Nanobody design against a BFN domain-containing protein from Tannerella

The target sequence is: MDNKVELTVQGVANSRVQSNAYALILKDDGTRRLPVIIGLPEAQSIAVALEGMATPRPMTHDLIVGMTHAFRLKLKEVFIYRFEDGVFFSELVFQESDGTEARIDSRTSDAVALALRLRCPIYTFESLLQRCAITPVAEAEEGMPPDDTDPEEIHDPQLLRKWLKRQEAYEIEAMLERAVGEEKYELAKIYQDELMRREPADHPK

The starting nanobody is: EVQLVESGGGVVQPGGSLRLSCVASRITVRNGVMAWYRQTPGNQRDWLATILSGGPTMYADSVKGRFTVSRDNAKNTVYLQMNSLRPEDTALYYCRDFLNDYWGQGTLVTVSS

Folding the sequences together gives this model.
Amino acid sequence: MDNKVELTVQGVANSRVQSNAYALILKDDGTRRLPVIIGLPEAQSIAVALEGMATPRPMTHDLIVGMTHAFRLKLKEVFIYRFEDGVFFSELVFQESDGTEARIDSRTSDAVALALRLRCPIYTFESLLQRCAITPVAEAEEGMPPDDTDPEEIHDPQLLRKWLKRQEAYEIEAMLERAVGEEKYELAKIYQDELMRREPADHPK
Amino acid sequence: EVQLVESGGGVVQPGGSLRLSCVASRITVRNGVMAWYRQTPGNQRDWLATILSGGPTMYADSVKGRFTVSRDNAKNTVYLQMNSLRPEDTALYYCRDFLNDYWGQGTLVTVSS
């Protein structure tokens, strides 16, 4: 029953609840998102890894990466195994050169910072994801289509505009290219309007 | 409500210098991860420099030694000092609050004789 589910890092977002608090957003292969509240130093470390920023001196997580290389350890996976009293618990699963595994308890923020640097998978339990994950739903949520909906099936233009606000810019760019290629210029205008609302430039990357 | 406003772009000869400014409103640059990017037509935005909360700075190899990012907390402003400019530095330059994903409008830098 309690199967492993792989998560990927969507990003880091400002916590509107606390000063100097951020949400690390993990996602499954669908619409569920697991928000993990982290502090500014951990958010910075994750940001450095996500963007591939070159640091002049190793940060703490870079030092740990260096130790894994020096002792020939492989980080096989990160596993988020418990949520209790607002705190997520994770473990690092290391594999030694002889195949022996070791499990080291870790804060989820540190585990993710290492997983990004060492490019290992992040897992959790299905039961934990069901209990703790959110599905991003707009405030006028009733009747809001899921994030994986084909936007051409959303016939109400106002609903489509609200739905688009929940989508990543690169996804909307793909929708725009499809709409232009299919000569659906009214849809293309809606997609373009949302892209222009977000950024002075077309999109990041 | 939140705005990042870049300024200081312009036309400069090769070997010249410019200082770009990014003034933030409604957020504090002291506690942010503030970054500079640039973009040429038809290409993706390239990361250039970042200043972390607490002061550490990082640079892309293409600008290391020529560009310096700094911050004035009293003015809530991030700077990019660009020295020894080259024609390939011609681009639209953007300021970003990375953790909050806010971008400025961009300021154009043209390096030409």

The site centres on a helical stretch of the target carrying Leu40, Ala43, Gln44, Ala47, Val48, Leu50 and Glu51. Around it lie the strand residues Val12, Ala13, Asn14 and Tyr22 and the loop residues Asn20, Met53, Ala54, Thr55, Pro56 and Met59. Numbering runs sequentially along each chain and follows no antibody scheme.

All structures and effects on binding here are computed from a model of the interface, and none is measured. Each variant is made from, and compared with, the best design so far, called the reference. Every swap is in the binder.

The first variant changes phenylalanine 98 to tyrosine in CDR3, where the ring rests against the target's Ala47, Glu51 and Met53. The swap is predicted to make binding no different, and the starting design remains the reference. Tyr98 keeps Ala47 and Glu51, leaves Met53 and hydrogen bonds to Glu51, while the binder's Leu99 gains a backbone hydrogen bond to the target's Asn14. However, the binder's Tyr37 loses touch with Glu51, and its Arg96 loses a salt bridge to the same residue. The gains and losses probably cancel.

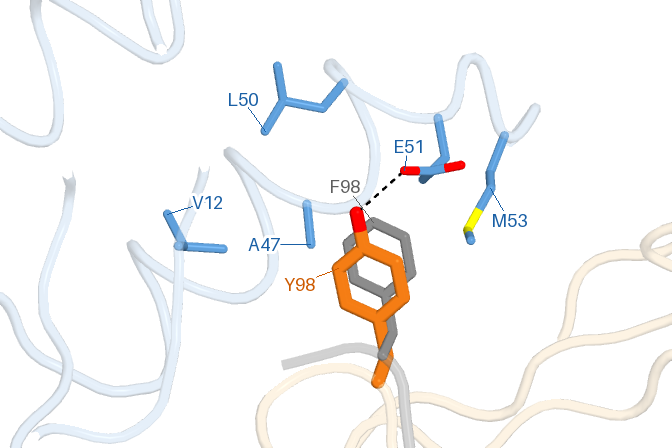
Phenylalanine 98 to tyrosine near the target's Ala47, Glu51 and Met53, with the old side chain gray, the new one orange and target residues blue. Each close-up shows one of several predicted models, with close polar atoms joined by dashes; only those that persist from model to model count as bonds in the text.

The next variant pairs phenylalanine 98 to tyrosine with asparagine 100 to glycine. Asn100, also in CDR3, lies against the target's Asn14 and hydrogen bonds to it. With both swaps, binding is expected to increase, and this becomes the reference. Gly100 only grazes Asn14, and the other contacts shift as they do with Tyr98 alone. Since the tyrosine is neutral by itself, the glycine appears to make the difference, at least alongside it. The contacts do not explain why, though glycine may let the loop settle with less strain.

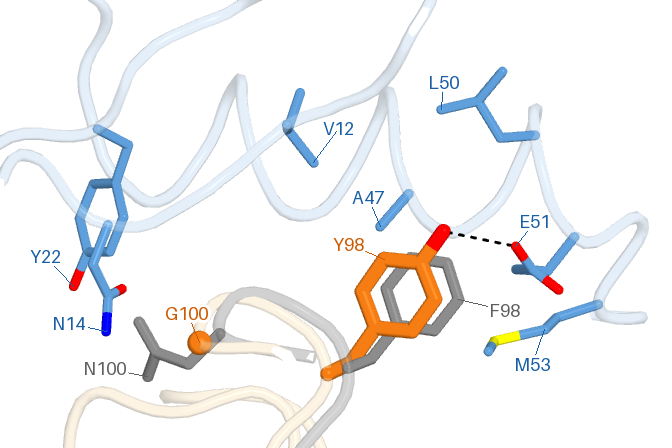
Phenylalanine 98 to tyrosine and asparagine 100 to glycine, with target residues including Asn14, Ala47 and Glu51.

In CDR1, valine 33 to alanine shortens a side chain that leans on the target's Gln44. With alanine installed, the nanobody is predicted to be a far inferior binder, and the swap is dropped. The model finds no reliable placement for it, so there are no new contacts to read. Valine's branched side chain may fill space against the helix that a lone methyl group cannot.

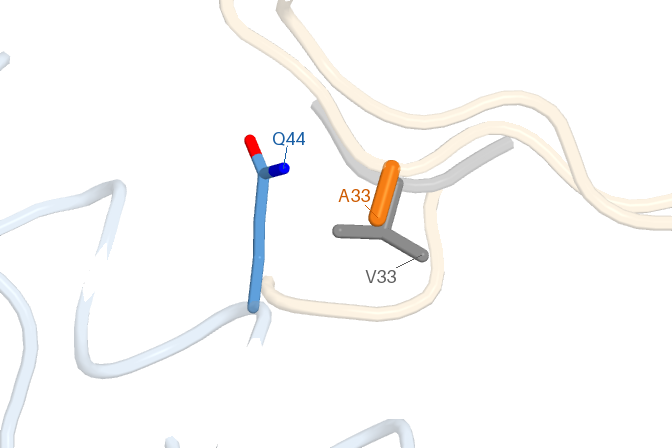
Valine 33 to alanine, with the target's Gln44.

Proline 56 to methionine alters a CDR2 residue that has no consistent contact with the target. Of the two designs, the better predicted binder is the variant, which takes over as the reference. Met56 reaches the target's Thr55 and Pro56. A long, flexible, nonpolar side chain probably suits this loop because it can extend to surface that the compact proline ring leaves uncovered.

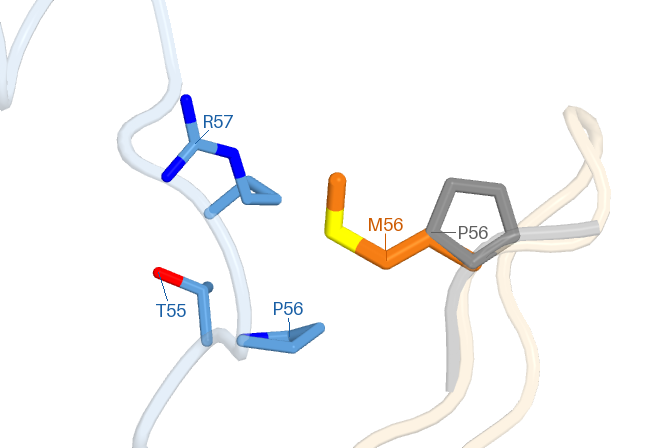
Proline 56 to methionine, with the old binder laid onto the new pose, beside the target's Thr55, Pro56 and Arg57.

Threonine 50 to serine removes a methyl group from a CDR2 residue that sits against the target's Met53. Predicted binding moves neither up nor down, and the reference stands. Ser50 still meets Met53. Elsewhere, the backbone of the binder's Asn31 hydrogen bonds to the target's Tyr22, and the binder's Tyr37 recovers its packing and hydrogen bond with Glu51. These additions bring no evident benefit, and may merely offset the lost methyl.

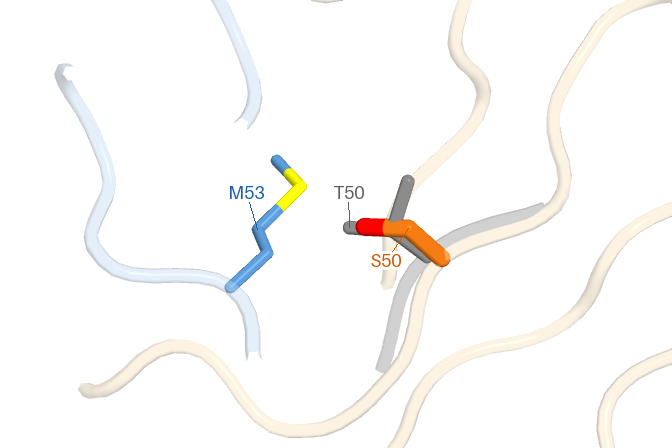
Threonine 50 to serine, with the target's Met53.

Another variant combines valine 33 to asparagine with serine 53 to leucine. Both original residues engage the target's Gln44: Val33 by packing, and Ser53, in CDR2, by hydrogen bonding through its backbone and side chain. According to the prediction, the pair makes the binder much worse at holding the target, and neither swap is kept. No trustworthy complex emerges. Asparagine makes a nonpolar contact polar, while leucine replaces a hydroxyl with bulk. Either could be responsible, although the alanine result already suggests that position 33 is sensitive.

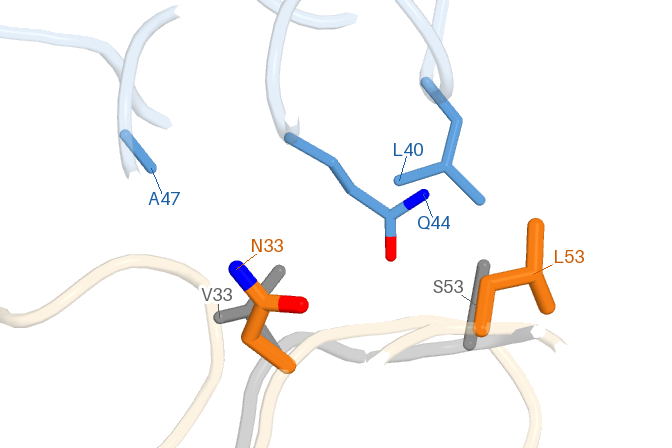
Valine 33 to asparagine and serine 53 to leucine, laid onto the earlier design's pose, with the target's Leu40, Gln44 and Ala47.

Glycine 32 to arginine puts a long, charged side chain at a CDR1 position that only brushes the target's Gln44. The swap makes predicted binding far weaker and is discarded. The model cannot settle on a bound arrangement. Arginine may be too large for this spot, or its charge may be unwelcome there.

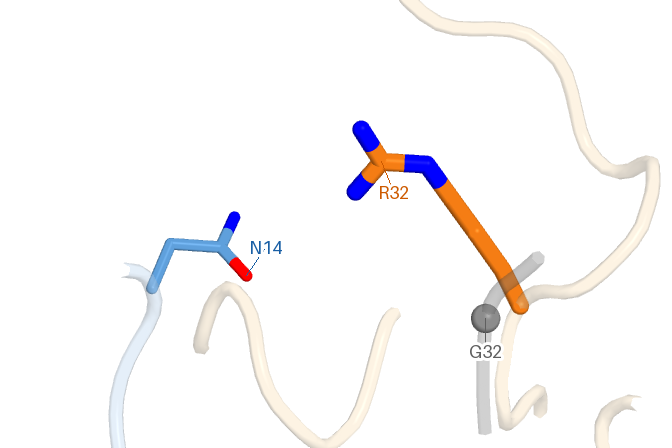
Glycine 32 to arginine, with the target's Asn14.

Glycine 32 to serine is a smaller change at the same point of light contact with Gln44. Binding is expected to stay level with the reference, which is retained. Ser32 skims Gln44 much as glycine does. The position evidently can accept a side chain, so arginine's problem is more likely its size or charge than the loss of glycine's flexibility.

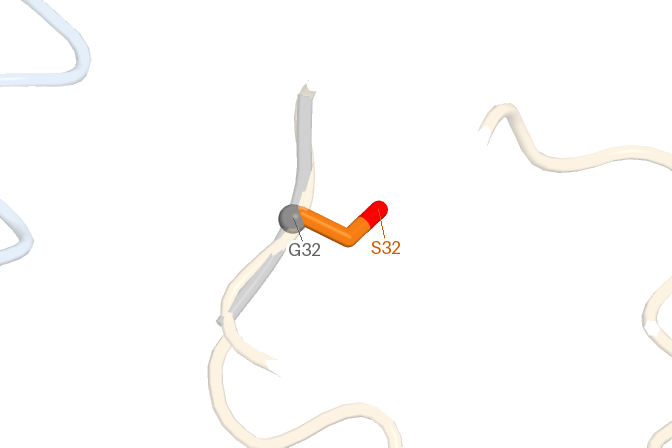
Glycine 32 to serine, with the old binder laid onto the new pose and no target residue close enough to draw.

Back in CDR3, aspartate 101 to glutamate lengthens a residue that makes no lasting contact with the target. With glutamate installed, the nanobody is predicted to be a superior binder, and it becomes the reference. Glu101 lies against the target's Ala13. The charge is unchanged, so the likely benefit is reach, with an extra methylene bringing the side chain up to the strand.

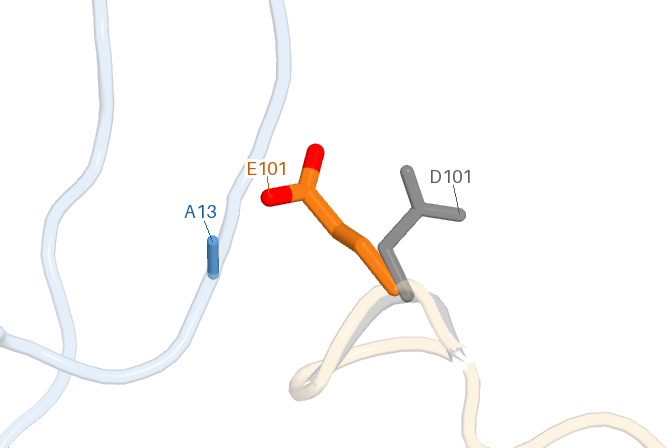
Aspartate 101 to glutamate, with the target's Ala13.

Threonine 50 to serine now returns in the design that carries Glu101, with Thr50 still against the target's Met53. Of the two, the reference is predicted to bind better, so threonine stays. Ser50 keeps the Met53 contact, and the binder's Val33, Tyr37 and Met58 pick up the target's Met53, Glu51 and Ala54 respectively. These added contacts do not account for the decline. A swap that is neutral in one background can evidently cost something in another.

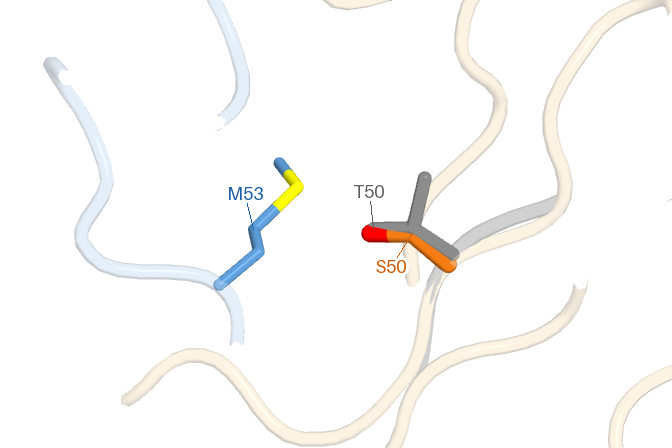
Threonine 50 to serine in the Glu101 background, with the target's Met53.

Leucine 99 to threonine changes a CDR3 residue that nestles among the target's Val12, Tyr22 and Ala43 and forms a backbone-to-backbone hydrogen bond with Asn14. Predicted binding heads sharply downward, and leucine is kept. The variant has no dependable docked structure. Leu99 bridges strand and helix across a largely nonpolar patch, which the shorter, more polar threonine probably cannot fill.

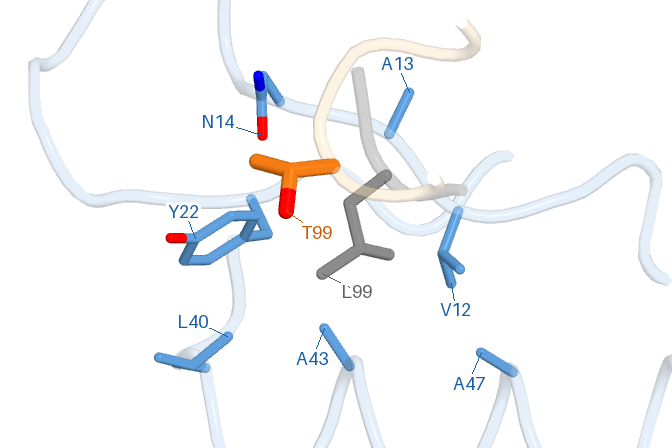
Leucine 99 to threonine, laid onto the earlier design's pose, with target residues including Val12, Asn14, Tyr22 and Ala43.

The next variant joins threonine 50 to serine with glycine 54 to aspartate, both in CDR2. Thr50 touches the target's Met53, and Gly54 has only glancing contact with Gln44. According to the prediction, the pair makes the binder better at holding the target, and both swaps enter the reference. Ser50 stays on Met53, while Asp54 has no regular partner on the target. The binder's Val33, Tyr37 and Met58 gain the same contacts as with serine alone, so contacts do not explain the improvement. Because serine alone does worse in this background, Asp54 appears to tip the balance, perhaps through loop shape or longer-range electrostatics. Whether it would help without Ser50 is untested.

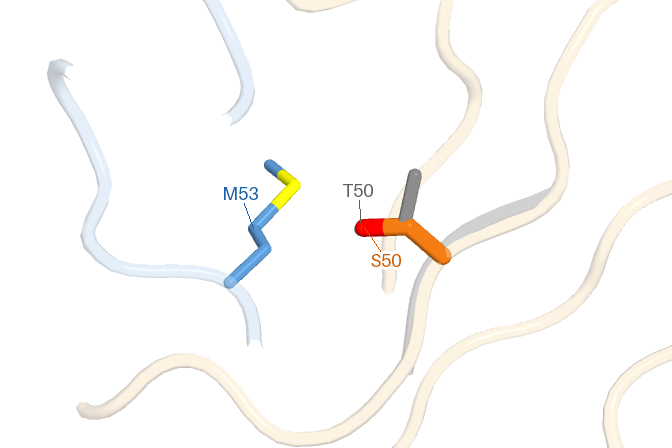
Threonine 50 to serine, with the target's Met53.

Arginine 96 to glycine removes a CDR3 side chain that, in the current reference, again forms a salt bridge with the target's Glu51. The swap is predicted to make binding much weaker and is not adopted. No credible pose is found. Losing the positive charge opposite Glu51 is a plausible cause, but earlier variants fare acceptably without that salt bridge, so the arginine's bulk or its support of CDR3 may matter too.

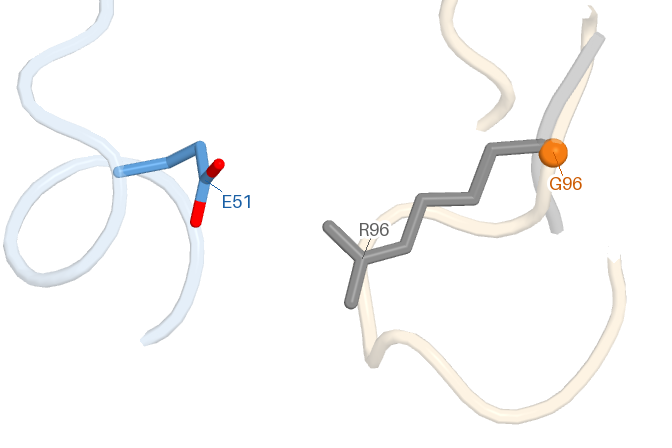
Arginine 96 to glycine, laid onto the earlier design's pose, with the target's Glu51.

Tyrosine 59 to histidine exchanges rings at a CDR2 position just within reach of the target's Ala54. Binding is expected to remain level, leaving the reference unchanged. His59 is equally marginal against Ala54, which suggests that neither ring contributes much.

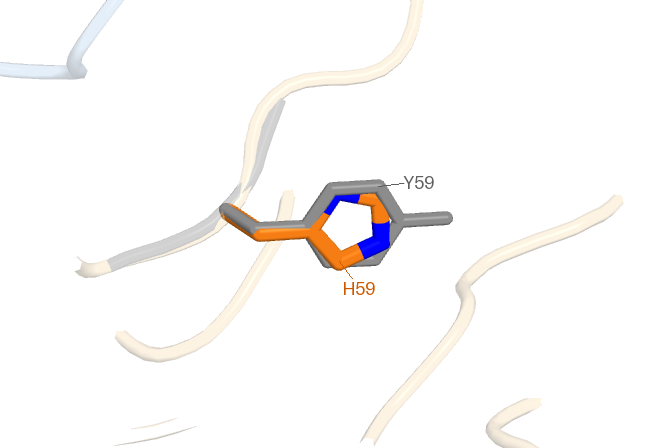
Tyrosine 59 to histidine, with no target residue close enough to draw.

Arginine 26 to lysine affects a CDR1 residue with no persistent target contact. With lysine installed, the nanobody is predicted to be an equivalent binder, and the swap is not taken up. Lys26 also stays clear of the target, so keeping the charge at a position outside the interface probably changes little.

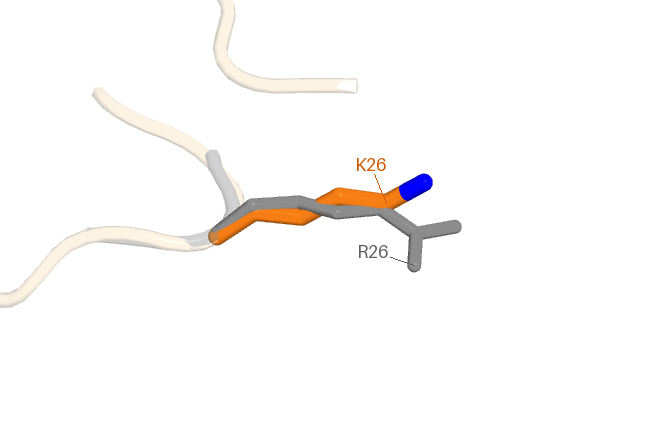
Arginine 26 to lysine, with no target residue close enough to draw.

Arginine 26 to lysine and tyrosine 59 to histidine are then made together, the former away from the target and the latter at the fringe of its Ala54. Neither the variant nor the reference is predicted to bind better, so the reference holds. Lys26 and His59 behave as they do separately. The binder's Met56 slips off the target's Pro56 at no apparent cost.

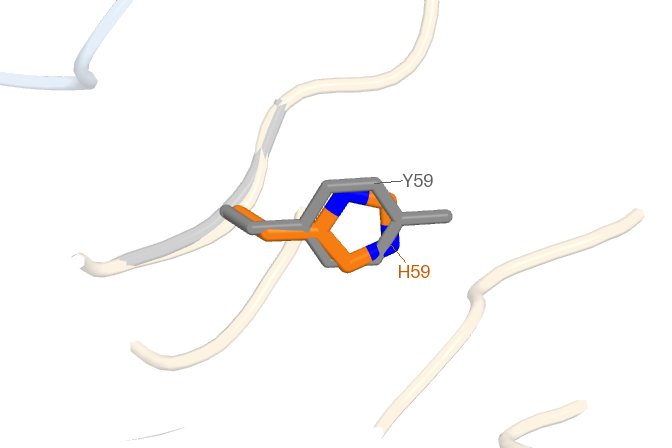
Tyrosine 59 to histidine in the double variant, with no target residue close enough to draw.

The best design overall carries Ser50, Asp54, Met56, Tyr98, Gly100 and Glu101. It is predicted to bind far better than the starting nanobody, though confidence in its modelled interface is only moderate.

Its sequence is: EVQLVESGGGVVQPGGSLRLSCVASRITVRNGVMAWYRQTPGNQRDWLASILSDGMTMYADSVKGRFTVSRDNAKNTVYLQMNSLRPEDTALYYCRDYLGEYWGQGTLVTVSS

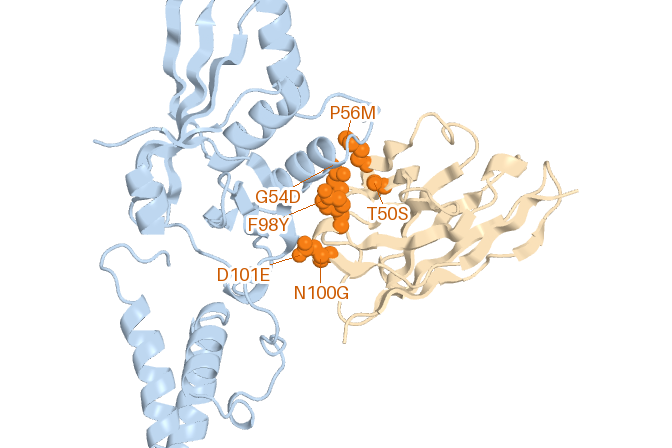
The final complex, with the target pale blue, the binder pale orange and side chains that differ from the start as orange spheres.

Against the target's strands, the predictions favor a sizeable nonpolar side chain at binder position 99, with leucine covering Val12, Tyr22 and the helix's Ala43 while its backbone bonds to Asn14. Next to it they favor glycine at 100, at least with Tyr98, and a glutamate at 101 long enough to reach Ala13. Along the helix, they favor branched, nonpolar Val33 at the target's Gln44, where the binder's Ser53 supplies hydrogen bonds. The target's Glu51 is met by positively charged Arg96 and the hydroxyls of Tyr37 and Tyr98.

Around the target's Val48 and the loop from Met53 to Met59, the modelled interface is mostly nonpolar, using the binder's Trp47, Leu52, Met56 and Met58. Of these only position 56 is varied, and methionine is favored over proline. Ser50 is favored only in company with Asp54, while binder positions 26 and 59 tolerate the conservative swaps tried. The predictions argue against shrinking Val33, Arg96 or Leu99, against combining Asn33 with Leu53, and against arginine at position 32, where a small side chain is preferred.